Residue Replacements in a Nanobody Against a WH1 Domain-Containing Protein

Target, a WH1 domain-containing protein from Strongyloidea: MAAAAAEVMIYNENRKQWQAPAGCEGKISSIQVLHNAIRQTFRIIAIREQDGAWVLNCNIHHKLKYHTATPTFHQWRDEQRQVYGLNFSSEKEARDFVSAVGQAIDYLNHQFVHGGEYQVPNGEAFYVLSFL

Starting nanobody, numbered sequentially along the chain: QVQLQESGGGLVQAGGSLRLSCVASGRTDTLAQMVWFRQAPGKERKFVAAILVRTTLYAESVKGRFTISRDNAKNTVHLQMNSLKPEDTAVYYCHSRDVDSGRDYWGKGTQVTVSS

Modelled complex:
Amino acid sequence: MAAAAAEVMIYNENRKQWQAPAGCEGKISSIQVLHNAIRQTFRIIAIREQDGAWVLNCNIHHKLKYHTATPTFHQWRDEQRQVYGLNFSSEKEARDFVSAVGQAIDYLNHQFVHGGEYQVPNGEAFYVLSFL
Amino acid sequence: QVQLQESGGGLVQAGGSLRLSCVASGRTDTLAQMVWFRQAPGKERKFVAAILVRTTLYAESVKGRFTISRDNAKNTVHLQMNSLKPEDTAVYYCHSRDVDSGRDYWGKGTQVTVSS
């Protein structure tokens, strides 16, 4: 799964508006679903392409509701009730990204129901966060 | 806990090349990126280059001259620096952040000096 290019948005509840995080207005981030194969955890992470700044780091849990509001805009709420949005540069990247998130959620739901009996395809013996 | 160790710095003439290395040791499974920064005397620390799982990023001032790469088997990141200029003179630091805890790790730095 390749990294997707998207603008990160945060929903401001007080203003009832989407806004870019500080310093990110009009800036593209590299967005990835990261899989820690040792701990079997998944995250959505965004790194601003301009300077490598860490813009977004959200855990994917088995009850995550990932909403594809449009073909190029996706949104979800984190565990602290913050709403995030991704404005993708292309529909293909958006489709590929939601597929990766769906795979992570499917894996996590299987783990929750069956206590870790789900098998993923063999990868190389490698630690550190991997890309789905 | 994680330790980061830089090496490969030195003195070089303008137009020359150097290859820096950053070796990560300890519990590294939660490090999503490795970033090079540099700091000239009396100046703020500045972004140079980053390597993520499948993406590399560069500061505009080094694009086309510097290349970041990773040897995952050795938990090592390299910074190949070509066409060096006196303004590249700085202490170069590698950095990573643990994605689970948010904890930052910094190396001690390696000095790069480019003489005119």

All structures and binding outcomes here are computed predictions, untested by experiment.

(1) The first candidate combined R27W and A32E in the nanobody's CDR1 with V53M in CDR2. Predicted affinity went sharply down. R27 had lain near the like-charged target R39, while A32 had only grazed target L34 and I45, and V53 target Q32 and L129. The candidate could not be placed reliably on the target. A carboxylate beside hydrophobic side chains may have been costly, but the three replacements could not be judged separately.

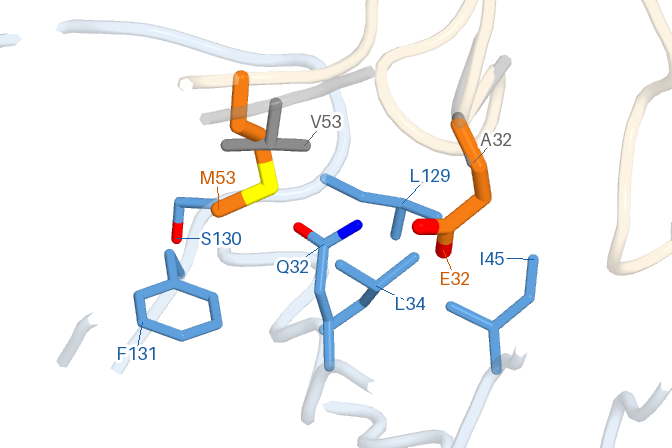
V53M and A32E, laid onto the parent's pose near target Q32, L34, I45 and L129, with old side chains in gray, new ones in orange and target residues in blue. Throughout, dashed lines are the polar contacts of just the one model drawn; the text counts only contacts that most of the models share.

(2) Q33F in CDR1, with D98Y and V99Q in CDR3, gave a large loss of predicted affinity. Q33 had lightly touched target I47 and G52, and D98 target W54. V99 had done more, resting against target R43 and W54 and forming a backbone hydrogen bond to target N57. No dependable pose emerged. Either new ring, or a polar amide in place of the valine, could have been responsible.

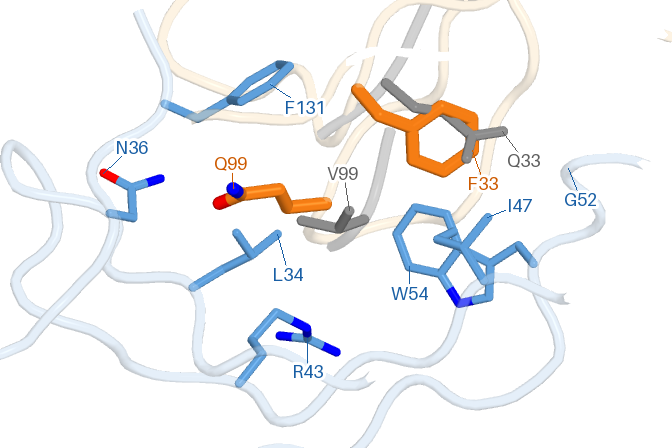
V99Q and Q33F with target residues including R43, I47, G52 and W54.

(3) With R27Q in CDR1, L52V in CDR2 and R97P in CDR3, predicted affinity was essentially unaltered. Q27 removed the like-charge pairing with target R39. The shorter V52 kept leucine's contact with target I47 but not with Q32, and P97 gave up arginine's packing against target W54. In a shifted pose, nanobody Q33 packed against and hydrogen bonded to W54, and framework F47 reached target Q50, while nanobody D29 lost a hydrogen bond to target N36. Gains and losses may have canceled, and the starting design remained the parent sequence.

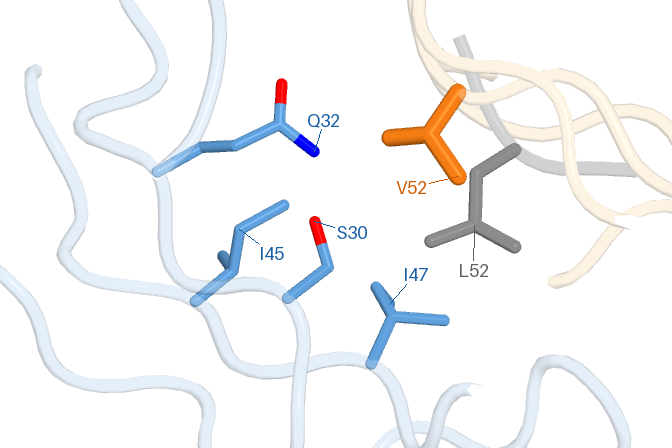
L52V beside target S30, Q32, I45 and I47.

(4) R97L alone, in CDR3, sent predicted affinity down. Arginine had lain against the indole of target W54, a suitable partner for its long chain and positive charge. Leucine could offer only a shorter hydrophobic surface, and the candidate's position on the target became uncertain.

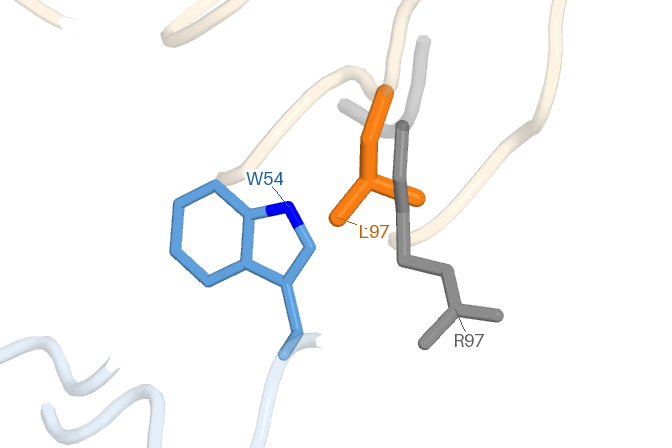
R97L beside target W54.

(5) R97T, at the same position, produced a large predicted loss. The small, branched threonine likewise left the model without a credible pose. Losing arginine's contact with target W54 could not be the whole explanation, since candidate 3 had lost it without penalty, although alongside other replacements. An effect on the shape of CDR3 was possible, and R97 was retained.

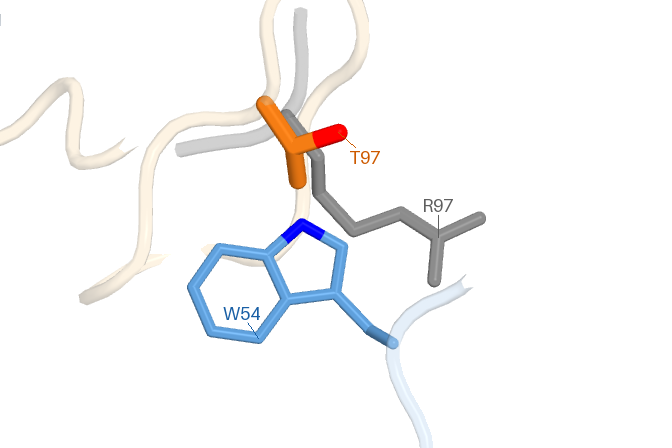
R97T beside target W54.

(6) T55N in CDR2 left predicted affinity about the same. Threonine had brushed target A3 and S30, whereas the asparagine amide formed a hydrogen bond with S30. The pose shifted, bringing nanobody Q33 against target W54. A new hydrogen bond may do little more than replace one to water, and this replacement was not carried forward.

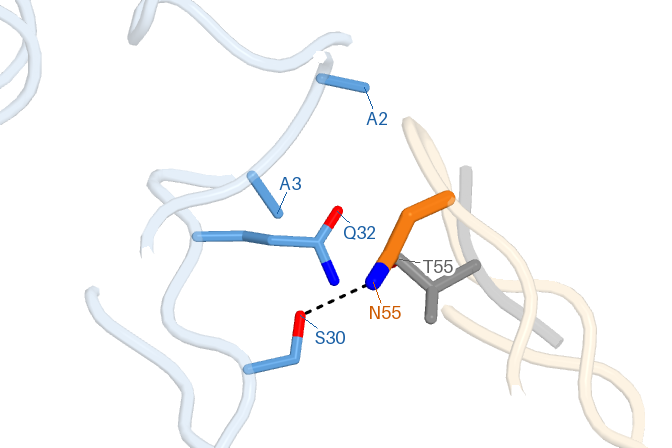
T55N near target A2, A3, S30 and Q32.

(7) For D100Y in CDR3, predicted affinity was flat. Aspartate had formed a salt bridge with target R43. In a shifted pose, tyrosine instead lay against target R39 and hydrogen bonded to target T41. An aromatic ring suits an arginine neighbor, and the new interactions apparently made up for the lost ion pair. The parent sequence was unchanged.

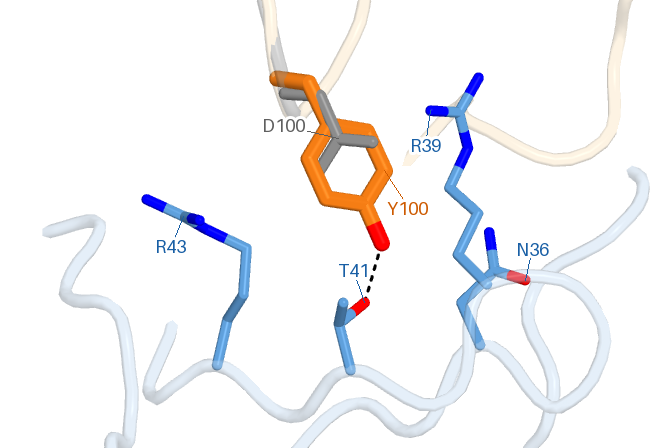
D100Y among target N36, R39, T41 and R43.

(8) D98F in CDR3 brought a steep loss of predicted affinity. The aspartate had made only marginal contact with target W54, yet with phenylalanine no trustworthy complex was modeled. The contacts did not explain this. Candidate 2 had also placed a ring here and fared similarly, suggesting that the loop might need a small or acidic residue at this position.

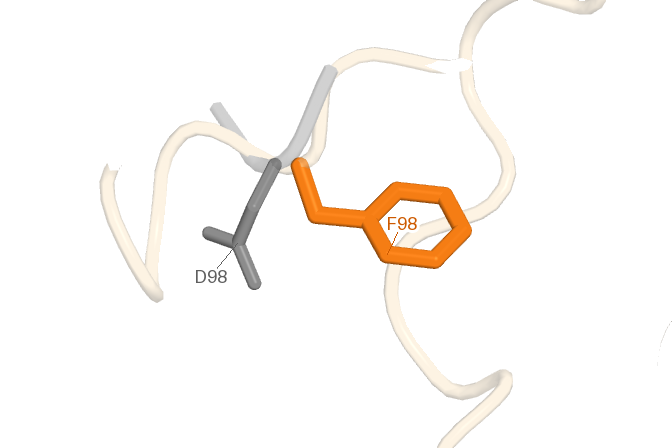
D98F, with no target residue close enough to be drawn.

(9) With T28I in CDR1, predicted affinity was much as before. Threonine had skimmed target Y127, and isoleucine extended this faint contact to target A125 and F126. Elsewhere, nanobody Q33 and F47 gained packing against target W54 and Q50, respectively. The added hydrophobic surface probably lay too loosely against the target to matter, and T28 was kept.

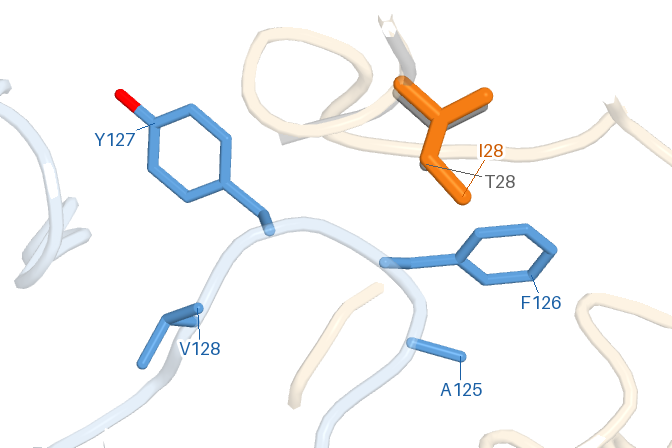
T28I near target A125, F126, Y127 and V128.

(10) D29Y in CDR1, with R54V and L57K in CDR2, drove predicted affinity far down. D29 had formed a salt bridge with target R39, hydrogen bonded to target N36 and rested against target I38. R54 had packed against target F131, and L57 against target E49. The candidate had no convincing pose. Removing the well-connected aspartate was a plausible cause, but no candidate tested it alone.

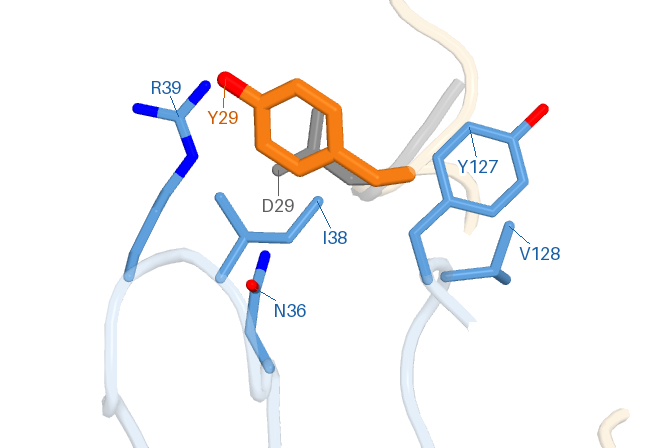
D29Y, laid onto the parent's pose near target N36, I38 and R39.

(11) L57F in CDR2 gave a gain in predicted affinity. Leucine had packed only against target E49. Phenylalanine kept that contact and also reached S30 and I47 on the target's strands. Its broad ring probably covered this surface more completely, with isoleucine providing a hydrophobic partner. This candidate became the parent sequence.

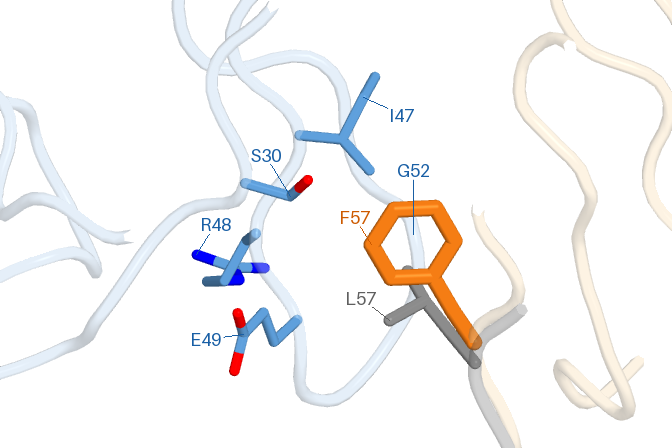
L57F beside target S30, I47, R48, E49 and G52.

(12) With T30L in CDR1 and R54K and T55V in CDR2, predicted affinity was severely compromised. In the new parent, T30 had lightly touched target N36, R39 and S130, R54 had no persistent partner, and T55 hydrogen bonded to target Q32. The candidate's placement was unresolved. Valine resembles threonine in shape but lacks its hydroxyl, so a lost hydrogen bond may have contributed, though the other replacements could not be excluded.

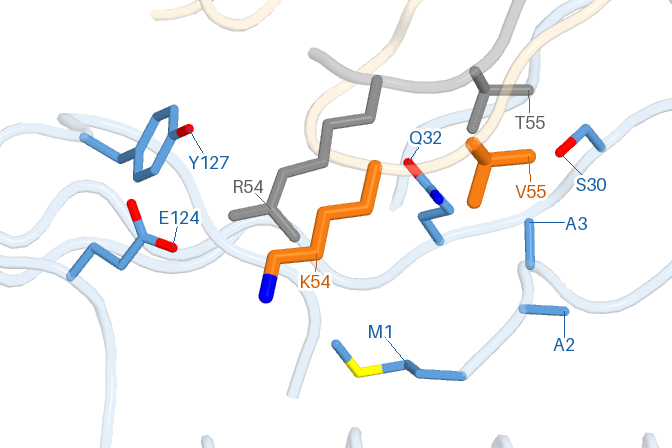
T55V and R54K with target residues including S30, Q32, E124 and Y127.

(13) T30V and Q33M in CDR1, together with D100Y in CDR3, moved predicted affinity up. Q33 had hydrogen bonded to target W54 and the backbone of target G52. The flexible, nonpolar methionine instead packed against target I47 and W54. Y100 traded the salt bridge with target R43 for hydrogen bonds to target N36 and T41 and packing against R39 and T41. V30 only grazed target R39 and F126.

As the pose shifted, nanobody V99 gained contact with target F126. Nanobody D29 lost a hydrogen bond to target N36 and its packing against I38, and R97 no longer rested on target W54. D100Y alone had been neutral in the earlier parent, so the gain probably depended on the surrounding replacements, but none could be credited individually. All three entered the parent sequence.

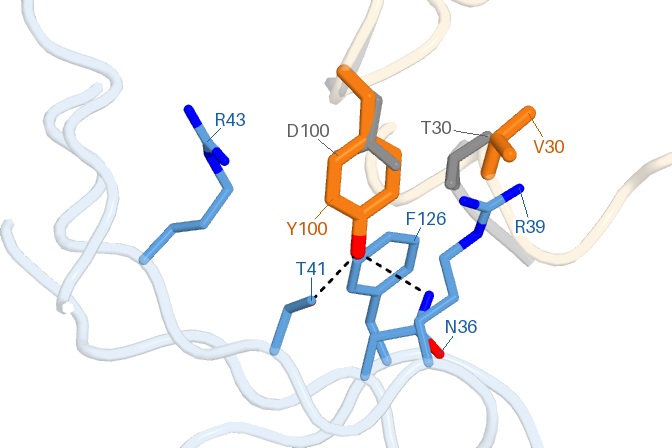
D100Y and T30V among target N36, R39, T41, R43 and F126.

(14) Y100T in CDR3 caused a large loss of predicted affinity. Tyrosine had engaged target N36, R39 and T41, and without it no reliable pose was found. Threonine kept a hydroxyl but presumably held it too close to the backbone. It offered neither the ring and reach of tyrosine nor the charge with which aspartate had paired with target R43. Y100 was retained.

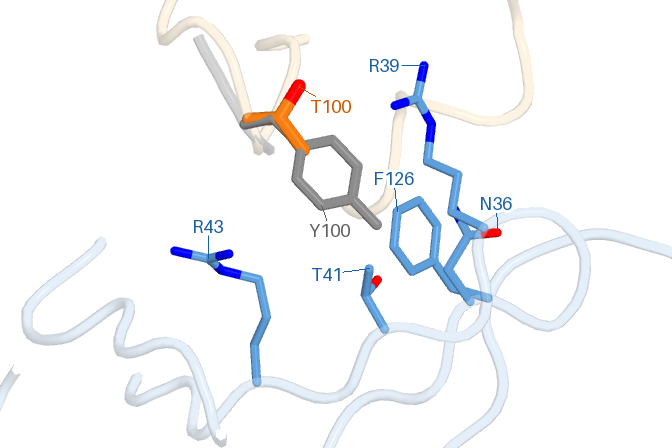
Y100T, laid onto the parent's pose near target N36, R39, T41, R43 and F126.

(15) With L31I in CDR1, predicted affinity improved. Both leucine and isoleucine made only slight contact with target F126, so direct contacts did not account for the gain. Branching closer to the backbone may have favored a better loop conformation. The replacement was kept.

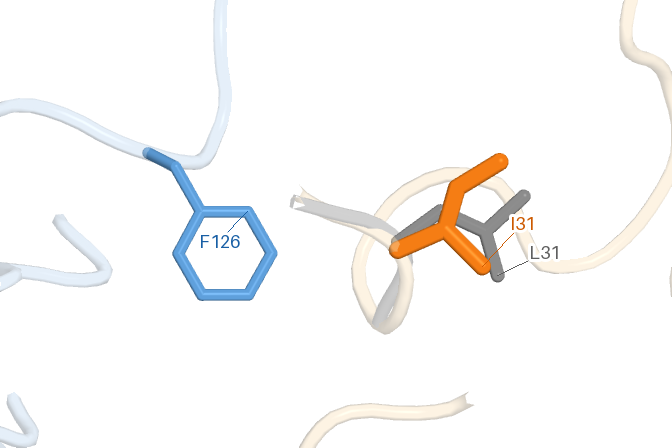
L31I beside target F126.

Candidate 15 was the best design overall. It carried T30V, L31I, Q33M, L57F and D100Y, had a confidently modeled interface, and was predicted to bind far better than the starting nanobody.

Final sequence: QVQLQESGGGLVQAGGSLRLSCVASGRTDVIAMMVWFRQAPGKERKFVAAILVRTTFYAESVKGRFTISRDNAKNTVHLQMNSLKPEDTAVYYCHSRDVYSGRDYWGKGTQVTVSS

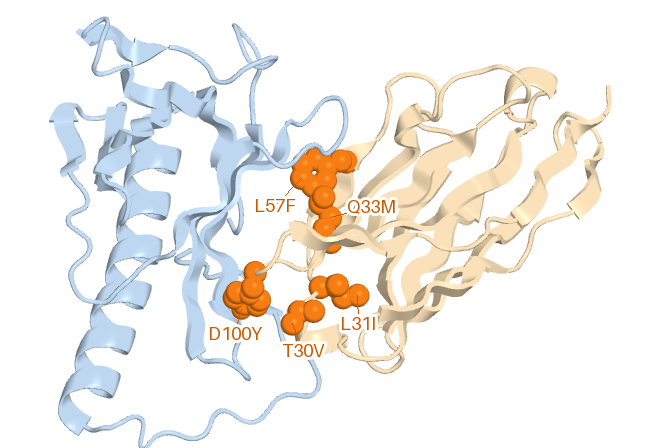
The final complex, with the target in pale blue, the nanobody in pale orange and side chains that differ from the start as orange spheres.

For this target, the predictions favored nonpolar cover over the strand residue I47 and its surroundings. Nanobody M33, L52 and F57 converged on I47, with M33 extending to target W54 and F57 to target S30 and E49. The aromatic ring at 57 was supported by a single replacement. Framework F47 covered the target's Q50–G52 loop. Target F126 was another hydrophobic center, contacted in the final model by nanobody A32, V53, V99 and Y100, and isoleucine was preferred to leucine nearby at nanobody position 31.

At the polar sites, the favored design used matched partners. Nanobody D29 supplied an acid for target R39, and Y100 a ring and a far-reaching hydroxyl for target N36, R39 and T41. Nanobody T55 hydrogen bonded to target Q32, and the V99 backbone to target N57, while target E124 took a salt bridge from nanobody R54 and a hydrogen bond from framework N72. The predictions disfavored threonine at nanobody position 100, leucine or threonine at 97, and phenylalanine at 98, even though D98 made little contact. Replacements at 29, 32, 53, 54 and 99 fared poorly too, but were tested only in combinations, so the case against each was weaker.